# A nanobody against a NifB/NifX family protein

A glutamine stands on one of the target's helices, a polar side chain among valines, a proline and small residues. The target is a NifB/NifX family molybdenum-iron cluster-binding protein from Methanogenium, possibly a single domain of it, and the binder is a 112-residue nanobody. All structures and binding effects here are predicted by computer, and none has been measured.

Target sequence: MKVCITSKGDSPESAAENRFGRTPYFVVYNDETGEVIETINNASANDASGVGPKVVQMLVSKGVNVVVTGQVGGNANKGLEVAGIPTYAFGEAKTVADAYTAYKAGTLKRIV

Starting nanobody: EVQLVESGGGLVQAGGSLRLSCVASGIDISNGLYAWYRQPPGNERDWVATIAGERTRYADSVKGRFTVSRDNAKNTLYLQMNSLEPEDTATYYCWDFEGEIWGQGTLVTVSS

Numbering runs sequentially along each chain, not by an antibody scheme. The glutamine is target Q57, and the site extends across neighbouring helical surfaces to the loop residues V64, N65, G84 and I85. Each mutant is made from the current lead and compared with it, beginning with the starting nanobody.

## CDR2 and its surroundings

Q: Binder R57, in CDR2, hydrogen-bonds to the backbone of target E81 and V82 and packs against A83 and G84. What does R57Y do?

A: The modelled interface deteriorates sharply, and no reliable binding arrangement emerges. Arginine's flexible arm and hydrogen-bond donors probably suit exposed backbone carbonyls better than a rigid ring does.

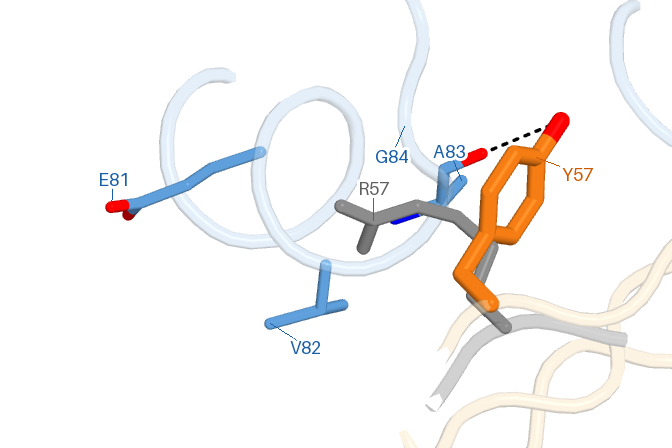
R57Y beside target E81, V82, A83 and G84, with the old side chain gray, the new one orange and target residues blue. The close-ups each come from a single predicted structure, whose polar contacts are dashed; a bond that most other predictions lack is treated as absent in the text.

Q: Nearby, binder R55 hydrogen-bonds to the backbone of target V64. How does R55V fare?

A: Again the modelled interface deteriorates greatly, leaving the nanobody's placement uncertain. Valine is short and has no side-chain donor, so it presumably cannot replace that bond.

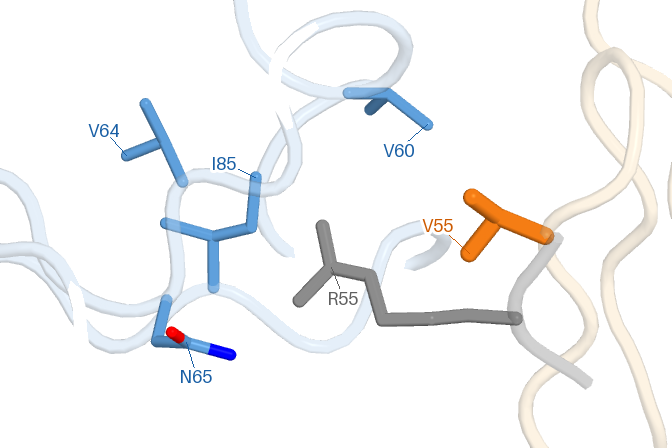
R55V with target V60, V64, N65 and I85.

Q: Binder A52, also in CDR2, rests against target V60. What follows from A52I?

A: The modelled interface deteriorates. Isoleucine still meets V60, but binder L33 and E98 lose their hydrogen bonds to target Q57, and L33 leaves target G79. The extra bulk may shift the nanobody on the site.

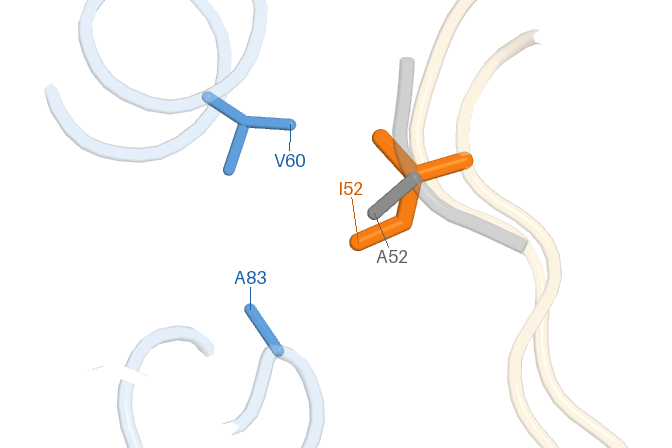
A52I with target V60 and A83.

Q: Binder G53 only grazes target V60, while R57 holds the target backbone at E81 and V82. What about G53S/R57T?

A: This pair makes the modelled interface deteriorate. Serine merely brushes target V60 and S61. Threonine keeps the bond to V82 but gives up E81, A83 and G84. Its shorter reach is a plausible cause, though the changes are not separated.

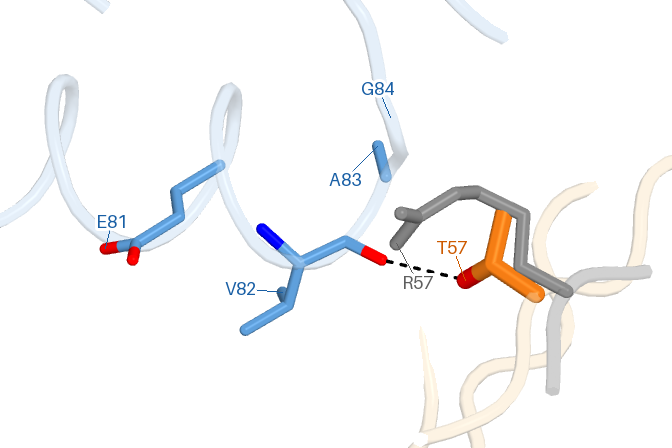
R57T with target E81, V82, A83 and G84.

Q: In CDR1, binder L33 packs against target G79 and V82, and its backbone hydrogen-bonds to target Q57. What happens in L33P/R55L, which also replaces the arginine bonded to target V64?

A: The deterioration of the modelled interface is severe, with no dependable docking. Proline lacks a backbone NH and leucine lacks arginine's donors, so either change could be responsible.

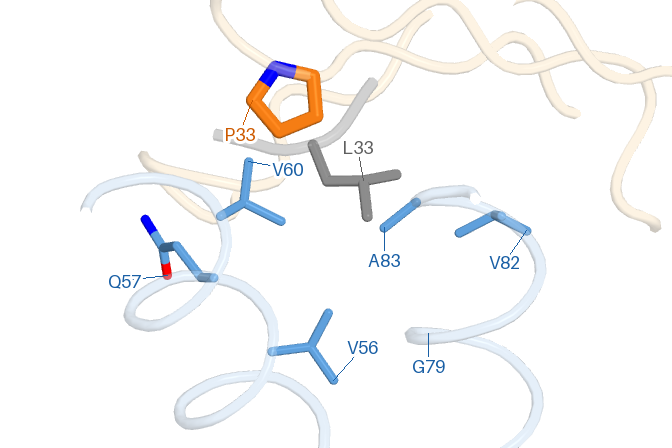
L33P with target V56, Q57, V60, G79, V82 and A83.

Q: How does R55W, with a large ring in place of that arginine, affect the link to target V64?

A: The modelled interface deteriorates badly, and the complex cannot be placed with confidence. Small and large hydrophobic replacements have now fared alike, suggesting that flexible reach or positive charge matters here.

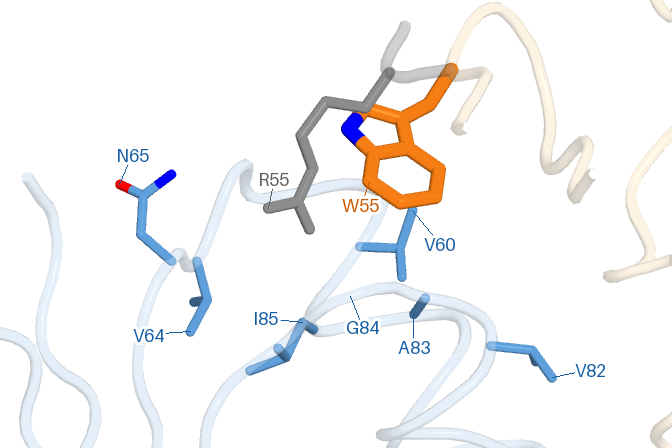
R55W with target V60, V64, N65, V82, A83, G84 and I85.

Q: Binder A52 lies against target V60. What is the effect of A52S?

A: The modelled interface deteriorates. Serine scarcely reaches V60, and binder L33 loses its packing on target G79. Together with the isoleucine result, this suggests a spot suited to something both small and nonpolar.

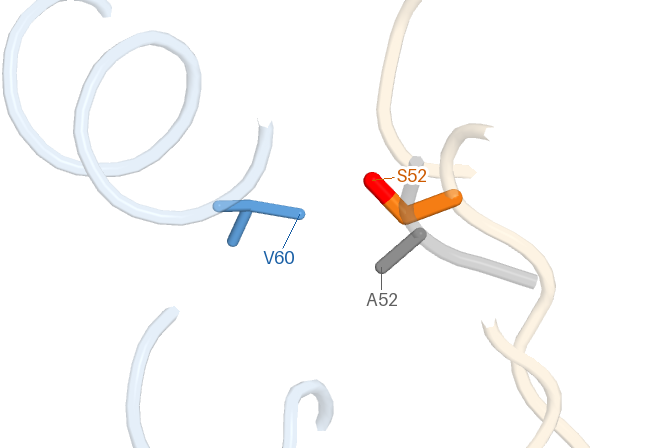
A52S with target V60.

## The CDR1 rim and the ends of the site

Q: Binder D28, in CDR1, has no lasting contact with the target. What comes of D28T?

A: The modelled interface improves, and this mutant becomes the current lead. Threonine makes no lasting contact either, so the contacts do not explain the gain. An effect on loop shape or charge is possible.

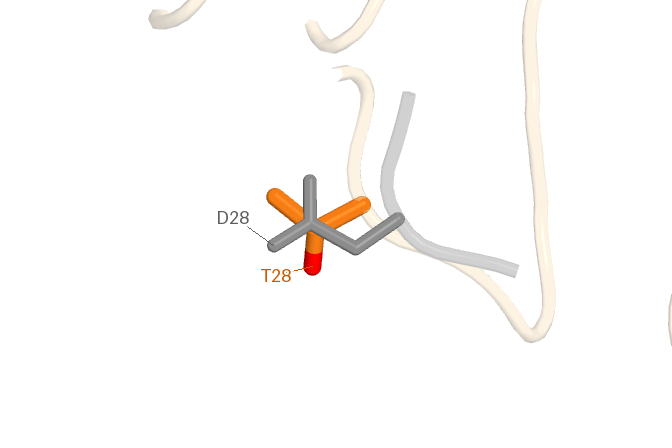
D28T, with no target residue near enough to be drawn.

Q: In the current lead, binder F97 of CDR3 packs against target P53, V56, N75 and G79. How does F97W compare?

A: The modelled interface deteriorates. Tryptophan keeps those neighbours, adds target K78 and hydrogen-bonds to the backbone of P53, while binder A52 gains target A83. However, binder E100 loses its bond to target N75. The larger ring may fit awkwardly despite touching more.

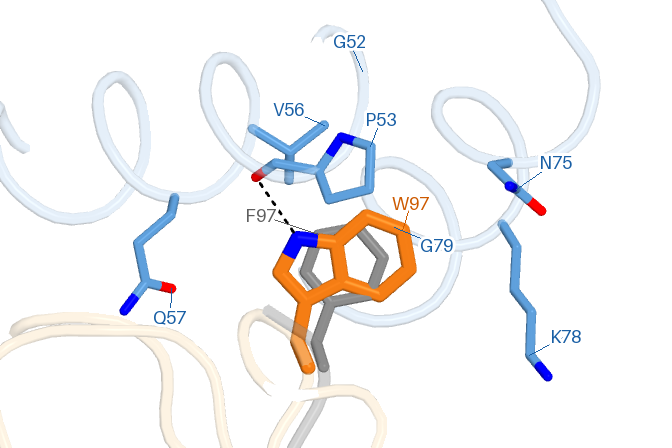
F97W with target G52, P53, V56, Q57, N75, K78 and G79.

Q: Binder R57 now bonds to the backbone of target V82 and packs against A83 and G84. What does R57Y do with T28 present?

A: Here too the modelled interface deteriorates, though less steeply than before. Tyrosine keeps the packing but bonds to the backbone of A83 instead, and binder A52 also meets A83. Arginine's geometry or charge seems better matched to this helix end.

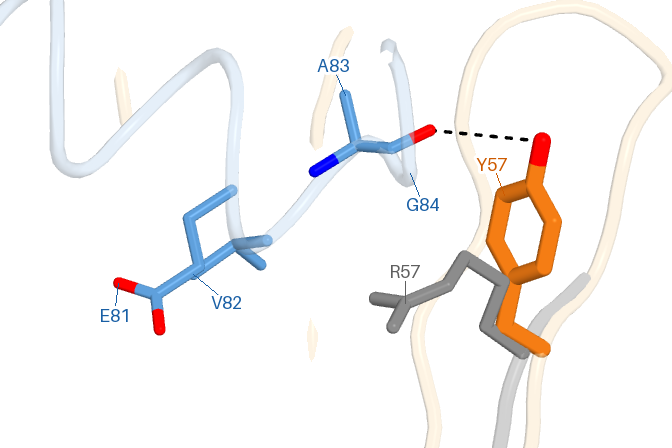
R57Y with target E81, V82, A83 and G84.

Q: Binder S30, in CDR1, has no consistent target partner. What results from S30H?

A: The modelled interface is essentially unchanged, and the current lead stays. Histidine just skims target Q57, probably too lightly to matter.

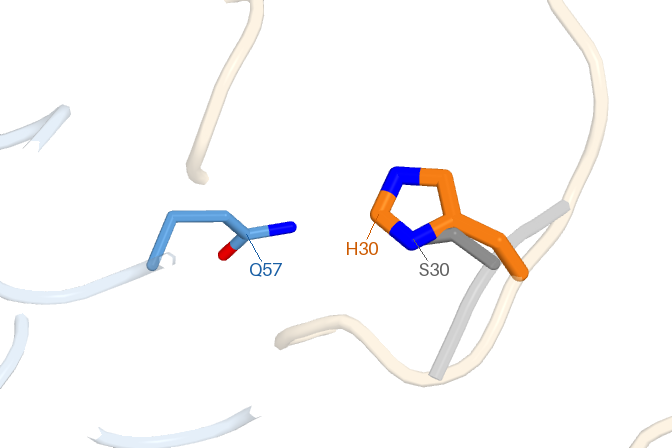
S30H with target Q57.

## CDR3 and its neighbouring loops

Q: Binder F97 sits against target P53, V56, N75 and G79, while binder G99 makes no steady contact. How does F97Y/G99H do?

A: The modelled interface improves, and both changes enter the current lead. Tyrosine retains the packing on P53, V56 and G79 and hydrogen-bonds to the backbone of N75. Histidine finds no steady partner. The added hydroxyl is an attractive explanation, but neither change is tested alone.

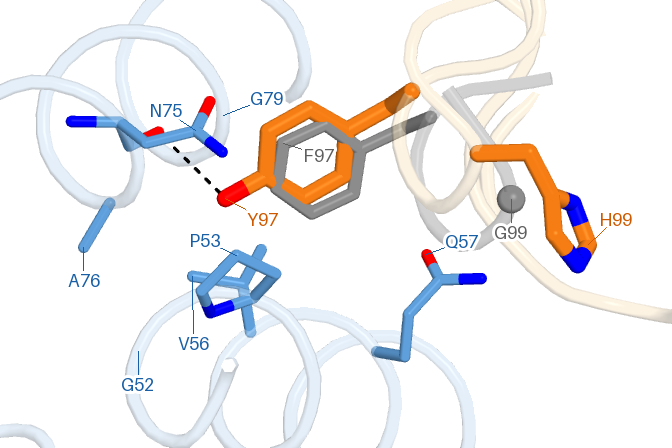
F97Y/G99H with target G52, P53, V56, Q57, N75, A76 and G79.

Q: Binder A52 touches target V60, and binder E100 hydrogen-bonds to target N75. What about A52Y/E100Y?

A: The modelled interface deteriorates heavily. Y52 packs against V60 and A83 and bonds to the A83 backbone, while Y100 only packs against N75. Binder L33 leaves target G79, binder E98 loses its bond to target Q57, and binder R55 loses a bond it had been making to the target G84 backbone. The pattern resembles A52I and suggests crowding, although E100Y may contribute.

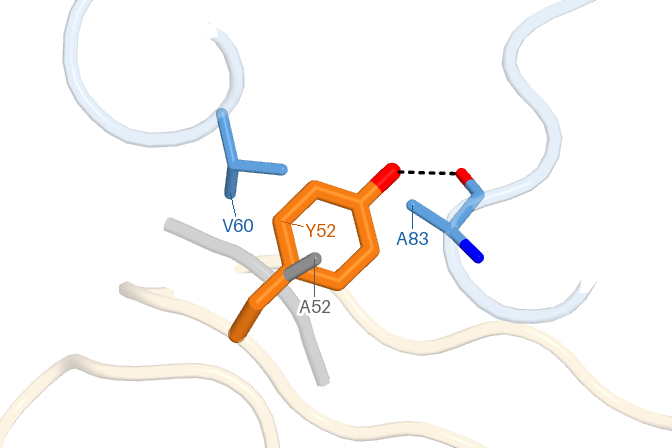
A52Y with target V60 and A83.

Q: Binder E98 hydrogen-bonds to target Q57 and packs against it. What does E98L bring?

A: The modelled interface improves, giving a new current lead. Leucine spreads across target P53, K54 and Q57, and binder S30 now hydrogen-bonds to Q57. Binder R57 loses its packing on target A83, and binder E100 its bond to target N75. Covering the proline ring and the carbon stems of lysine and glutamine apparently outweighs these losses.

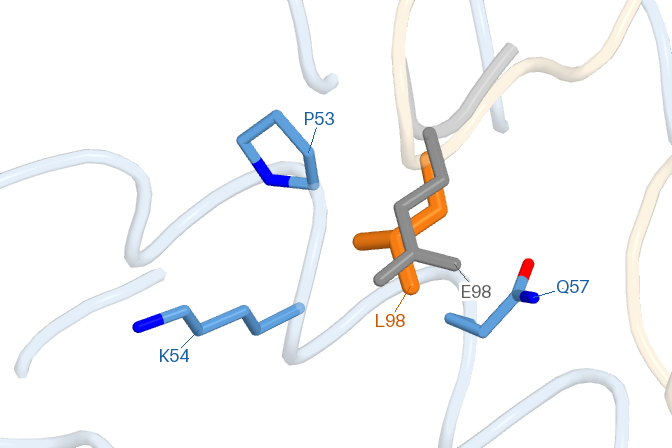
E98L with target P53, K54 and Q57.

Q: With binder L98 lying across target P53, K54 and Q57, what happens in L98N?

A: A large deterioration of the modelled interface follows. Asparagine bonds to Q57 and the binder E100 bond to target N75 returns, but the packing on P53 and K54 disappears. Binder S30, N31 and A52 also lose contacts with target Q57, S61 and A83, respectively. Hydrogen bonding here seems a poor substitute for nonpolar coverage.

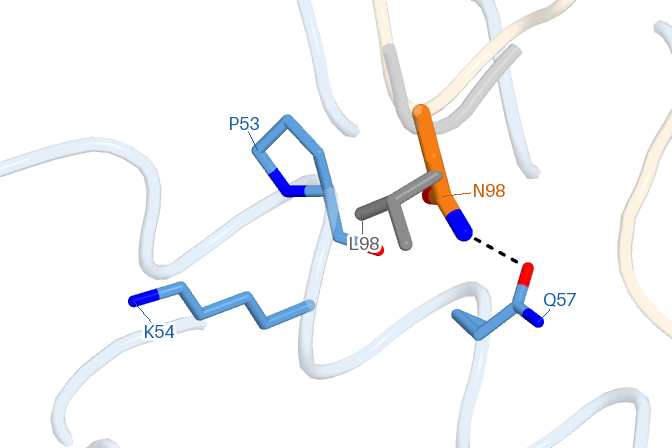
L98N with target P53, K54 and Q57.

Q: The backbone of binder N31 hydrogen-bonds to target S61, and L98 covers target P53, K54 and Q57. How does N31Y/L98K fare?

A: The modelled interface deteriorates steeply. Y31 loses the S61 bond and only grazes target V60, while K98 packs against Q57 alone. Binder S30 lets go of Q57, and binder R57 takes over from A52 against target A83. Lysine may be repelled by target K54, but the tyrosine could share the blame.

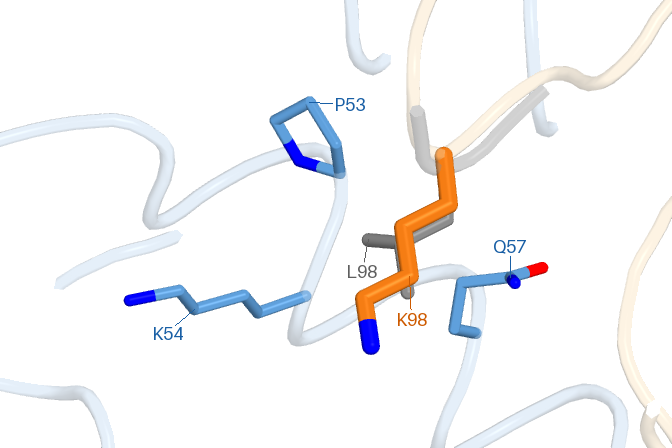
L98K with target P53, K54 and Q57.

Q: Binder L33 packs against target G79, V82 and A83 and bonds through its backbone to target Q57. What does L33N do?

A: The modelled interface deteriorates substantially. Asparagine preserves the Q57 bond and the A83 contact and hydrogen-bonds to the G79 backbone, and binder E100 regains target N75. Yet the packing on G79 and V82 is gone, which suggests that this patch needs a hydrophobic side chain.

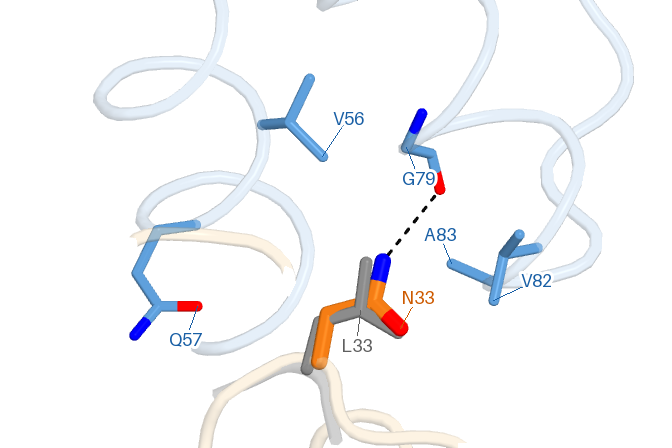
L33N with target V56, Q57, G79, V82 and A83.

## The whole interface

The best design carries D28T/F97Y/E98L/G99H. Its modelled interface is confidently predicted and greatly improved over the start.

Final nanobody: EVQLVESGGGLVQAGGSLRLSCVASGITISNGLYAWYRQPPGNERDWVATIAGERTRYADSVKGRFTVSRDNAKNTLYLQMNSLEPEDTATYYCWDYLHEIWGQGTLVTVSS

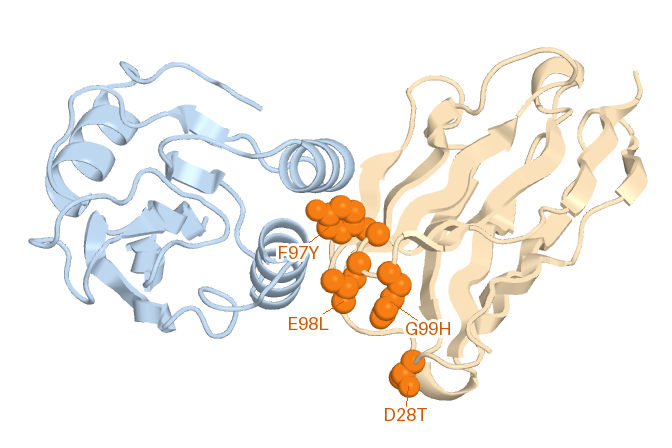
The final complex, with the target pale blue, the binder pale orange and side chains that differ from the start as orange spheres.

The predictions favor a hydrophobic core edged with hydrogen bonds. Binder L33 covers target G79, V82 and A83, and a small nonpolar A52 fits against target V60 and A83. Binder Y97 packs against target P53, V56 and G79 while bonding to the N75 backbone, and L98 covers target P53, K54 and Q57. Binder T50 and W95, never varied, also meet target V82.

Among the polar contacts, target Q57 bonds to binder S30 and the L33 backbone, and target S61 to the binder N31 backbone. Arginine is favored at binder position 57, where it bonds to the target V82 backbone, and at 55, although R55 has no steady contact in the final model. T28 is favored for reasons the contacts leave open.

The predictions argue against replacing either arginine, adding bulk or polarity at binder position 52, enlarging 97 to tryptophan, or putting polar side chains at 33 or 98. On this surface, they do not favor trading nonpolar packing for a new hydrogen bond.